# Reading the interface between a minibinder and SarZ

An arginine projects from a helix of SarZ, an HTH-type transcriptional regulator from Clostridium, into a cluster of acidic side chains on a 68-residue minibinder. The site around it offers further basic residues, an acidic patch and some nonpolar surface.

Target sequence: MNEKRATLIKLVNRLYRHTQAHLDVALEKFNLTSGMYPFILKLEQCEGISQNCISKMLKVDKAMSARTIKRLIELDYIRKEVDKDDSRAFRLYLTEKSRSIIPEIRREIWGWINIISNGLPDEEIDKVVDFLNNALINAQTYKDGNMEGEKIHGKCE

Starting binder: SRLFRRYYYYKRLQNAIEDRIDDLLFGPGTSGSSAAELAALFEAQERVNKRFDAFLDIFLSGDDDDDE

That arginine is target R17. The binder's first helix runs past it, reaching from target E28 to K10, while its second helix meets target M64, R67 and R71. All structures here are computed, and every outcome comes from comparing predicted interfaces rather than from measurement.

## 1. Y8W

Binder Y8, in the first helix, rests against target D24, V25 and E28, hydrogen bonding to E28 and the D24 backbone. With tryptophan there, the variant comes out behind the starting design in the prediction.

The larger ring keeps the same neighbours but loses the hydrogen bonds. Binder R5 gains a salt bridge to target E28, while binder Y7 loses its packing against target D24. The tyrosine hydroxyl probably supplies something that extra ring area cannot.

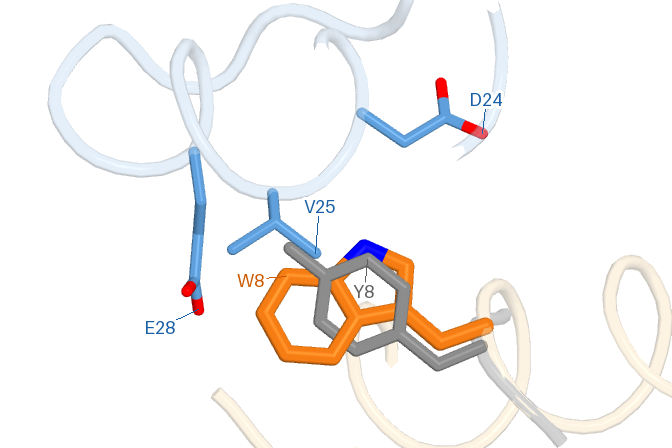
Y8W beside target D24, V25 and E28, with the old side chain gray, the new one orange and target residues blue. Here and below, any dashes link polar atoms that lie close in one sampled model; the discussion ignores those that don't recur across predictions.

## 2. F26Y

At the end of the first helix, binder F26 touches target A6, I9 and K10. Swapping it for tyrosine raises predicted affinity, and this becomes the running best.

The ring stays against target I9 and K10 but leaves A6, and binder D22 now meets K10. The hydroxyl shows no hydrogen bond to the target, so the gain may reflect a shift in packing.

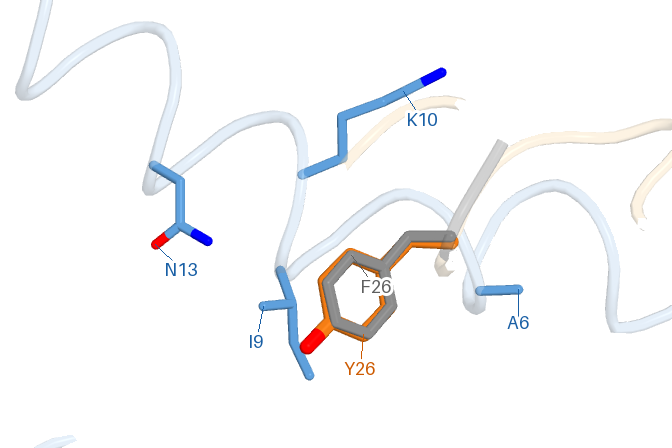
F26Y with target A6, I9, K10 and N13.

## 3. D63K

This swap reverses the charge of binder D63, a loop residue with no lasting target contact. The modelled interface is essentially unchanged, and the running best stands. Lysine finds no partner either, which likely explains the indifference.

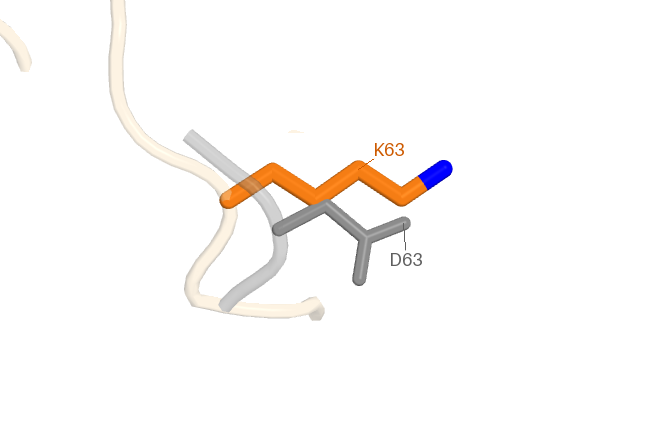
D63K, with no target residue near enough to draw.

## 4. Y7M

Methionine replaces binder Y7, a first-helix residue that lies against target D24 and T33 and hydrogen bonds to D24. Predicted affinity falls sharply, so tyrosine stays.

The variant cannot be placed reliably on the target, leaving no new contacts to interpret. A rigid ring with a polar tip may anchor this end of the helix in a way flexible methionine cannot.

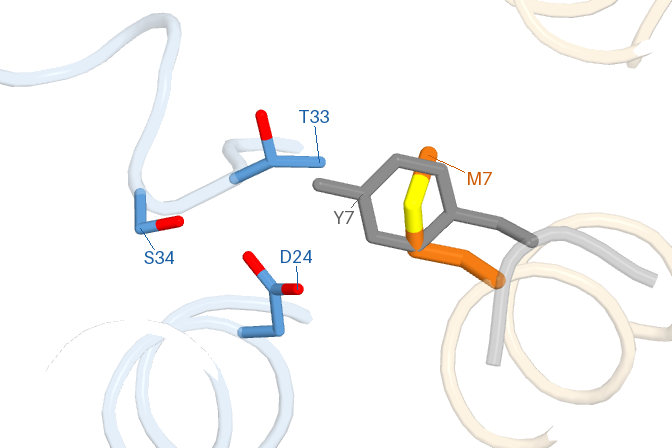
Y7M with target D24, T33 and S34.

## 5. L60I

Binder L60, in the second helix, leans on target R67 and R71. On changing it to its isomer isoleucine, the modelled interface deteriorates greatly, and the swap is dropped.

Isoleucine keeps those neighbours, adding target K70 and a backbone hydrogen bond to R71, while binder D22 loses touch with target K10. These contacts hardly explain so large a loss. One possibility is that branching at the beta carbon, next to the backbone, fits this helical position poorly.

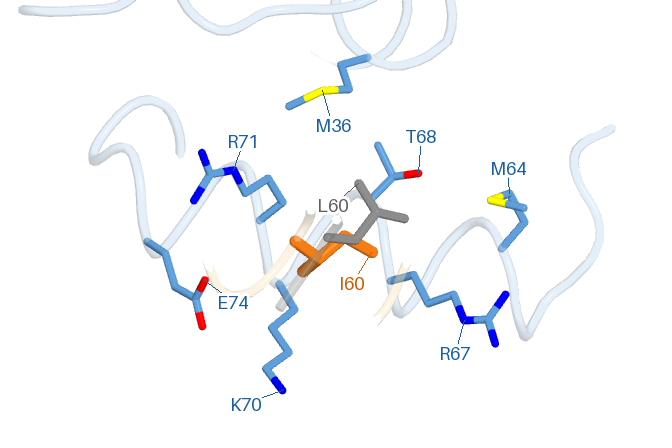
L60I amid target residues including R67, K70 and R71.

## 6. L60T

The same leucine, against target R67 and R71, now becomes threonine. This variant comes out far behind in the prediction, and leucine remains.

Threonine reaches only R67. It is smaller and more polar than leucine, but it also shares isoleucine's beta branch, strengthening the suspicion that shape matters.

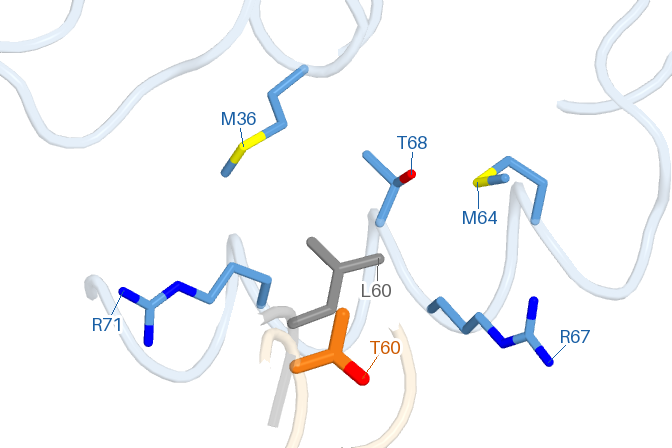
L60T with target M36, M64, R67, T68 and R71.

## 7. F4W

Early in the first helix, binder F4 covers target E28 and the loop residues N31 and T33. With tryptophan in its place, the modelled interface improves, and F4W joins F26Y in the running best.

The indole keeps those contacts, extends to target L32 and hydrogen bonds to N31. A broader ring carrying a hydrogen-bond donor plausibly suits this partly polar loop.

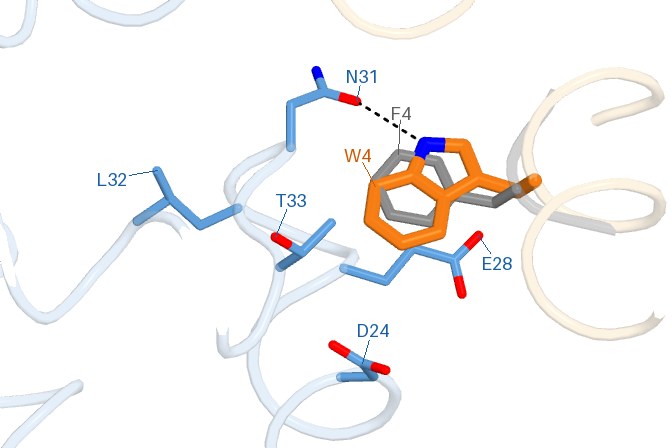
F4W with target D24, E28, N31, L32 and T33.

## 8. D22W

Binder D22, in the first helix, forms a salt bridge with target R17, touches K10 and N13, and hydrogen bonds to N13. Putting tryptophan here lowers predicted affinity steeply, so aspartate is retained.

Tryptophan keeps the N13 bond and reaches target I9, but the salt bridge disappears and binder Y26 loses target I9 and K10. New hydrogen bonds, from binder N15 to target R17 and binder E18 to target N13, do not compensate. Lost charge and crowding of Y26 may both contribute.

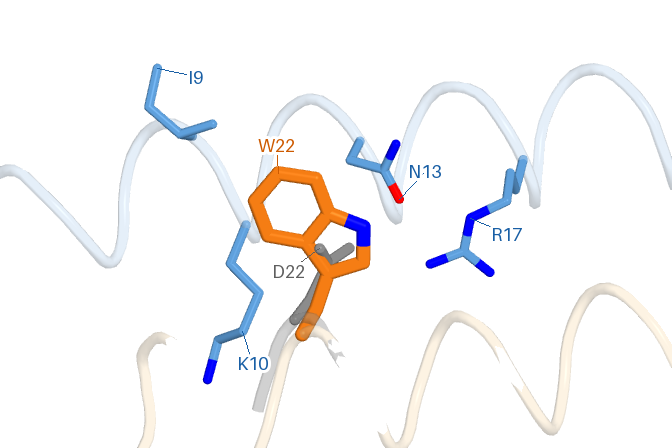
D22W with target I9, K10, N13 and R17.

## 9. D22I

Isoleucine next replaces the same aspartate, the partner of target K10, N13 and R17. The modelled interface deteriorates severely, leaving the running best as it was.

Packing against K10 and N13 survives, but this position's hydrogen bond and salt bridge do not. Binder E18 picks up a bond to target N13, and binder Y26 loses target K10. Both replacements remove the charge facing R17 and disturb Y26, suggesting that a compact acid fits best.

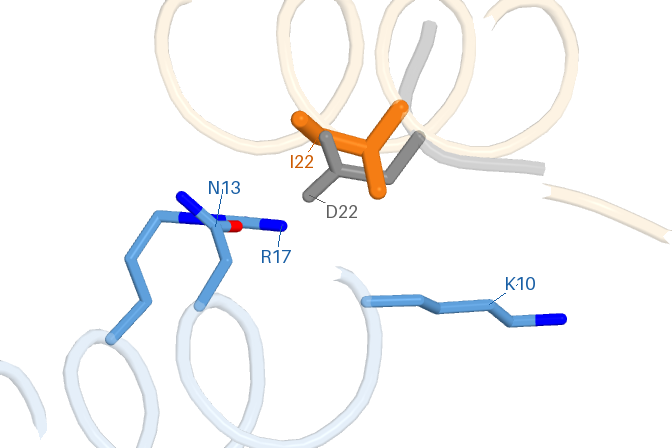
D22I with target K10, N13 and R17.

## 10. D19S

Binder D19, a helical turn earlier, lies against target R14 and forms salt bridges with R14 and R17. The serine variant comes out behind in the prediction and is set aside.

Serine preserves a backbone hydrogen bond to R14 and also bonds to it through its hydroxyl, but the salt bridges vanish. A neutral group seems a poor substitute for a carboxylate between arginines.

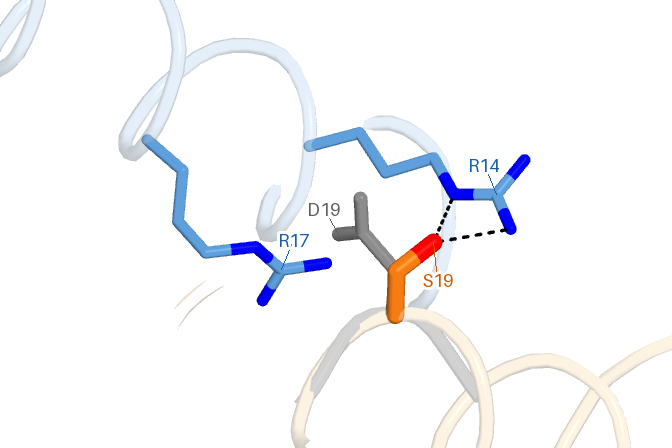
D19S with target R14 and R17.

## 11. E18A

Neighbouring binder E18 rests on target R17 and forms a salt bridge with it. When it is trimmed to alanine, predicted affinity rises, and the swap enters the running best.

Alanine still touches R17, without the bridge, so the contacts alone do not explain the gain. Perhaps binder D19 and D22 already satisfy the arginine, while alanine eases repulsion among the acids and favors the helix.

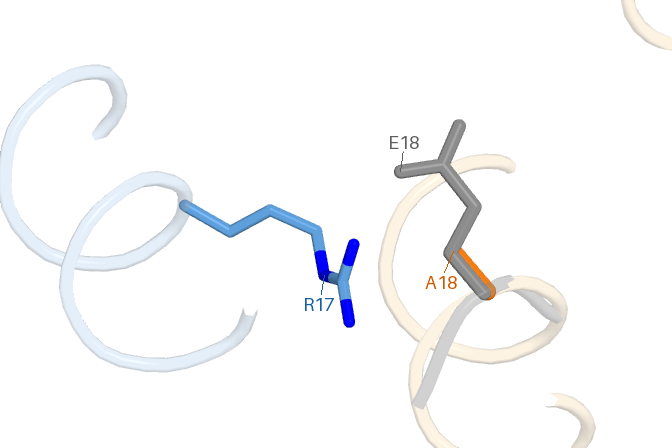
E18A with target R17.

## 12. K11R

Binder K11, in the first helix, only grazes target D24. Arginine here leaves predicted affinity about level and is not carried forward.

It does gain a salt bridge with D24 and a hydrogen bond to target Q20. The cost of ordering a long side chain and stripping away its water may cancel their benefit.

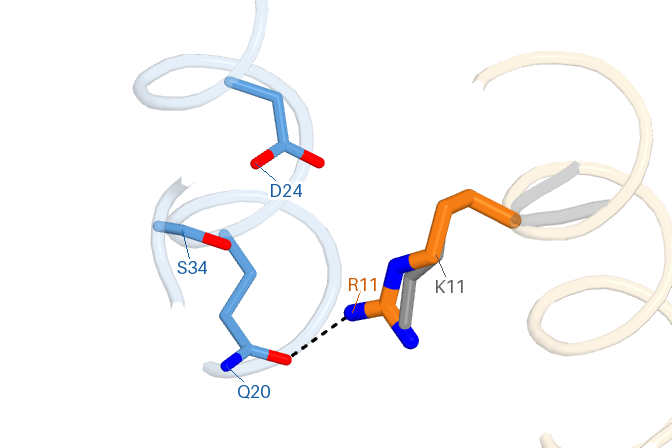
K11R with target Q20, D24 and S34.

## 13. D67Q

Glutamine replaces binder D67, which sits in the tail without a steady target partner. The prediction shows little difference, and the running best holds. Glutamine is likewise unengaged, so this charge probably matters little to the interface.

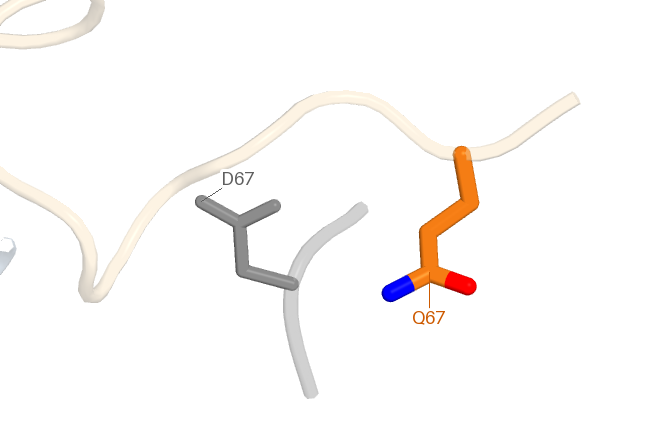
D67Q, with the old binder laid onto the new pose and no target residue close enough to draw.

## 14. Y8S

Binder Y8, still bonded to target D24 and E28 and touching V25, shrinks to serine. The modelled interface deteriorates, so tyrosine is kept.

Serine makes no persistent contact, and binder W4 loses its hydrogen bond to target N31. Taken with Y8W, this suggests that the position needs a hydroxyl held out at the length of a ring.

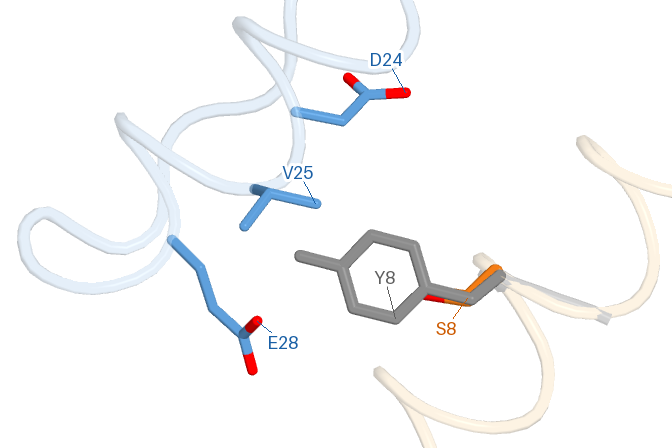
Y8S with target D24, V25 and E28.

## 15. L60Y

Tyrosine takes the place of binder L60 against target R67 and R71. The variant roughly ties with the running best in the prediction and is not adopted.

The ring retains both arginines and adds target M36 and T68, to no evident advantage. Like leucine, tyrosine lacks a beta branch, which may be why it is tolerated where isoleucine and threonine are not.

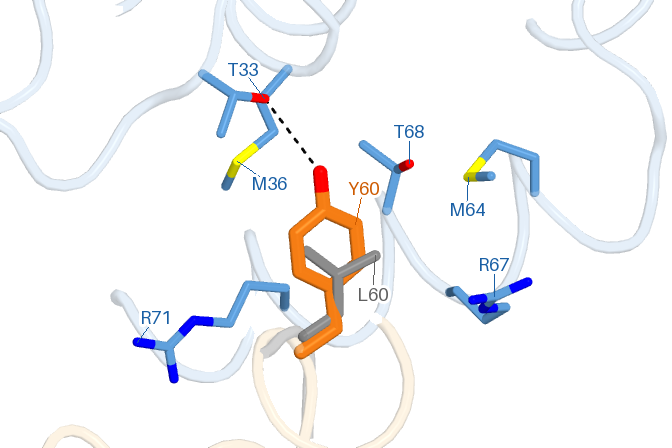
L60Y with target T33, M36, M64, R67, T68 and R71.

## 16. D23W

Binder D23, in the first helix, forms salt bridges with target K10 and R14. Predicted affinity falls when it becomes tryptophan, and the swap is discarded.

The indole merely brushes K10, and binder D19 loses its packing and backbone hydrogen bond with target R14. The aspartate probably both complements this basic patch and helps position R14.

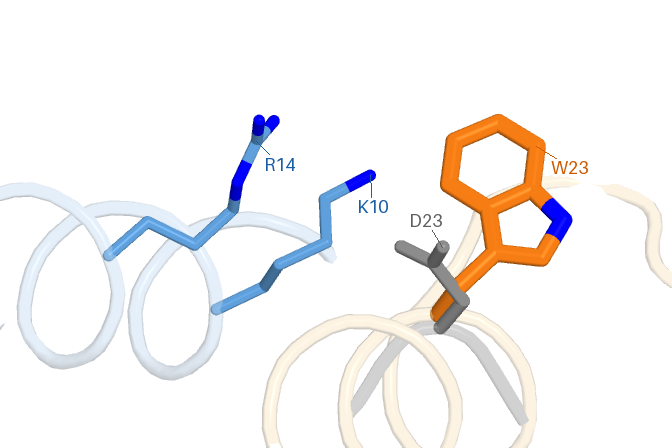
D23W with target K10 and R14.

## The resulting design

The overall best carries F4W, E18A and F26Y, and comes out far ahead of the starting design in the prediction, with a confidently modelled interface.

Final binder: SRLWRRYYYYKRLQNAIADRIDDLLYGPGTSGSSAAELAALFEAQERVNKRFDAFLDIFLSGDDDDDE

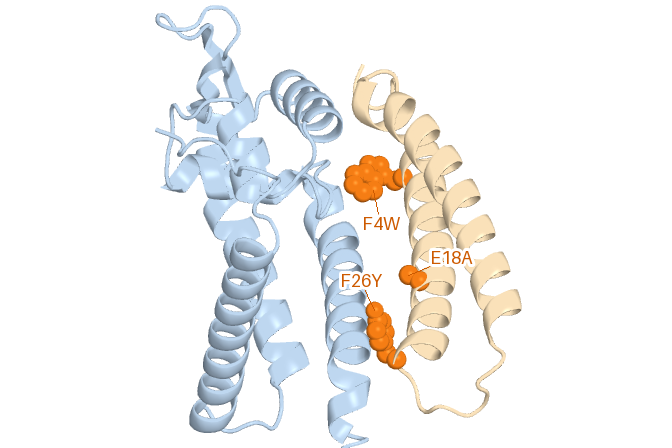
The whole final complex, with the target pale blue, the binder pale orange and side chains that differ from the start as orange spheres.

## What SarZ wants from a binder

The predictions favor aromatic side chains that can donate hydrogen bonds near target D24, E28 and the N31 to T33 loop: tryptophan at binder position 4 and tyrosines at 7 and 8. Facing target K10, R14 and R17, they favor aspartates at binder positions 19, 22 and 23, flanked by alanine at 18 and tyrosine at 26.

On the second helix, leucine or tyrosine at position 60 suits target R67 and R71. Binder D53 and D57 also pair with R67, and binder L56 and F59 touch target M64 and T33 respectively, though no variant tests their importance.

The predictions argue against beta-branched residues at binder position 60, replacing the tyrosines at 7 and 8, or trading the first helix's interface aspartates for neutral side chains. Changing charges in the tail brings no predicted benefit, and extra contacts alone do not ensure a better modelled interface.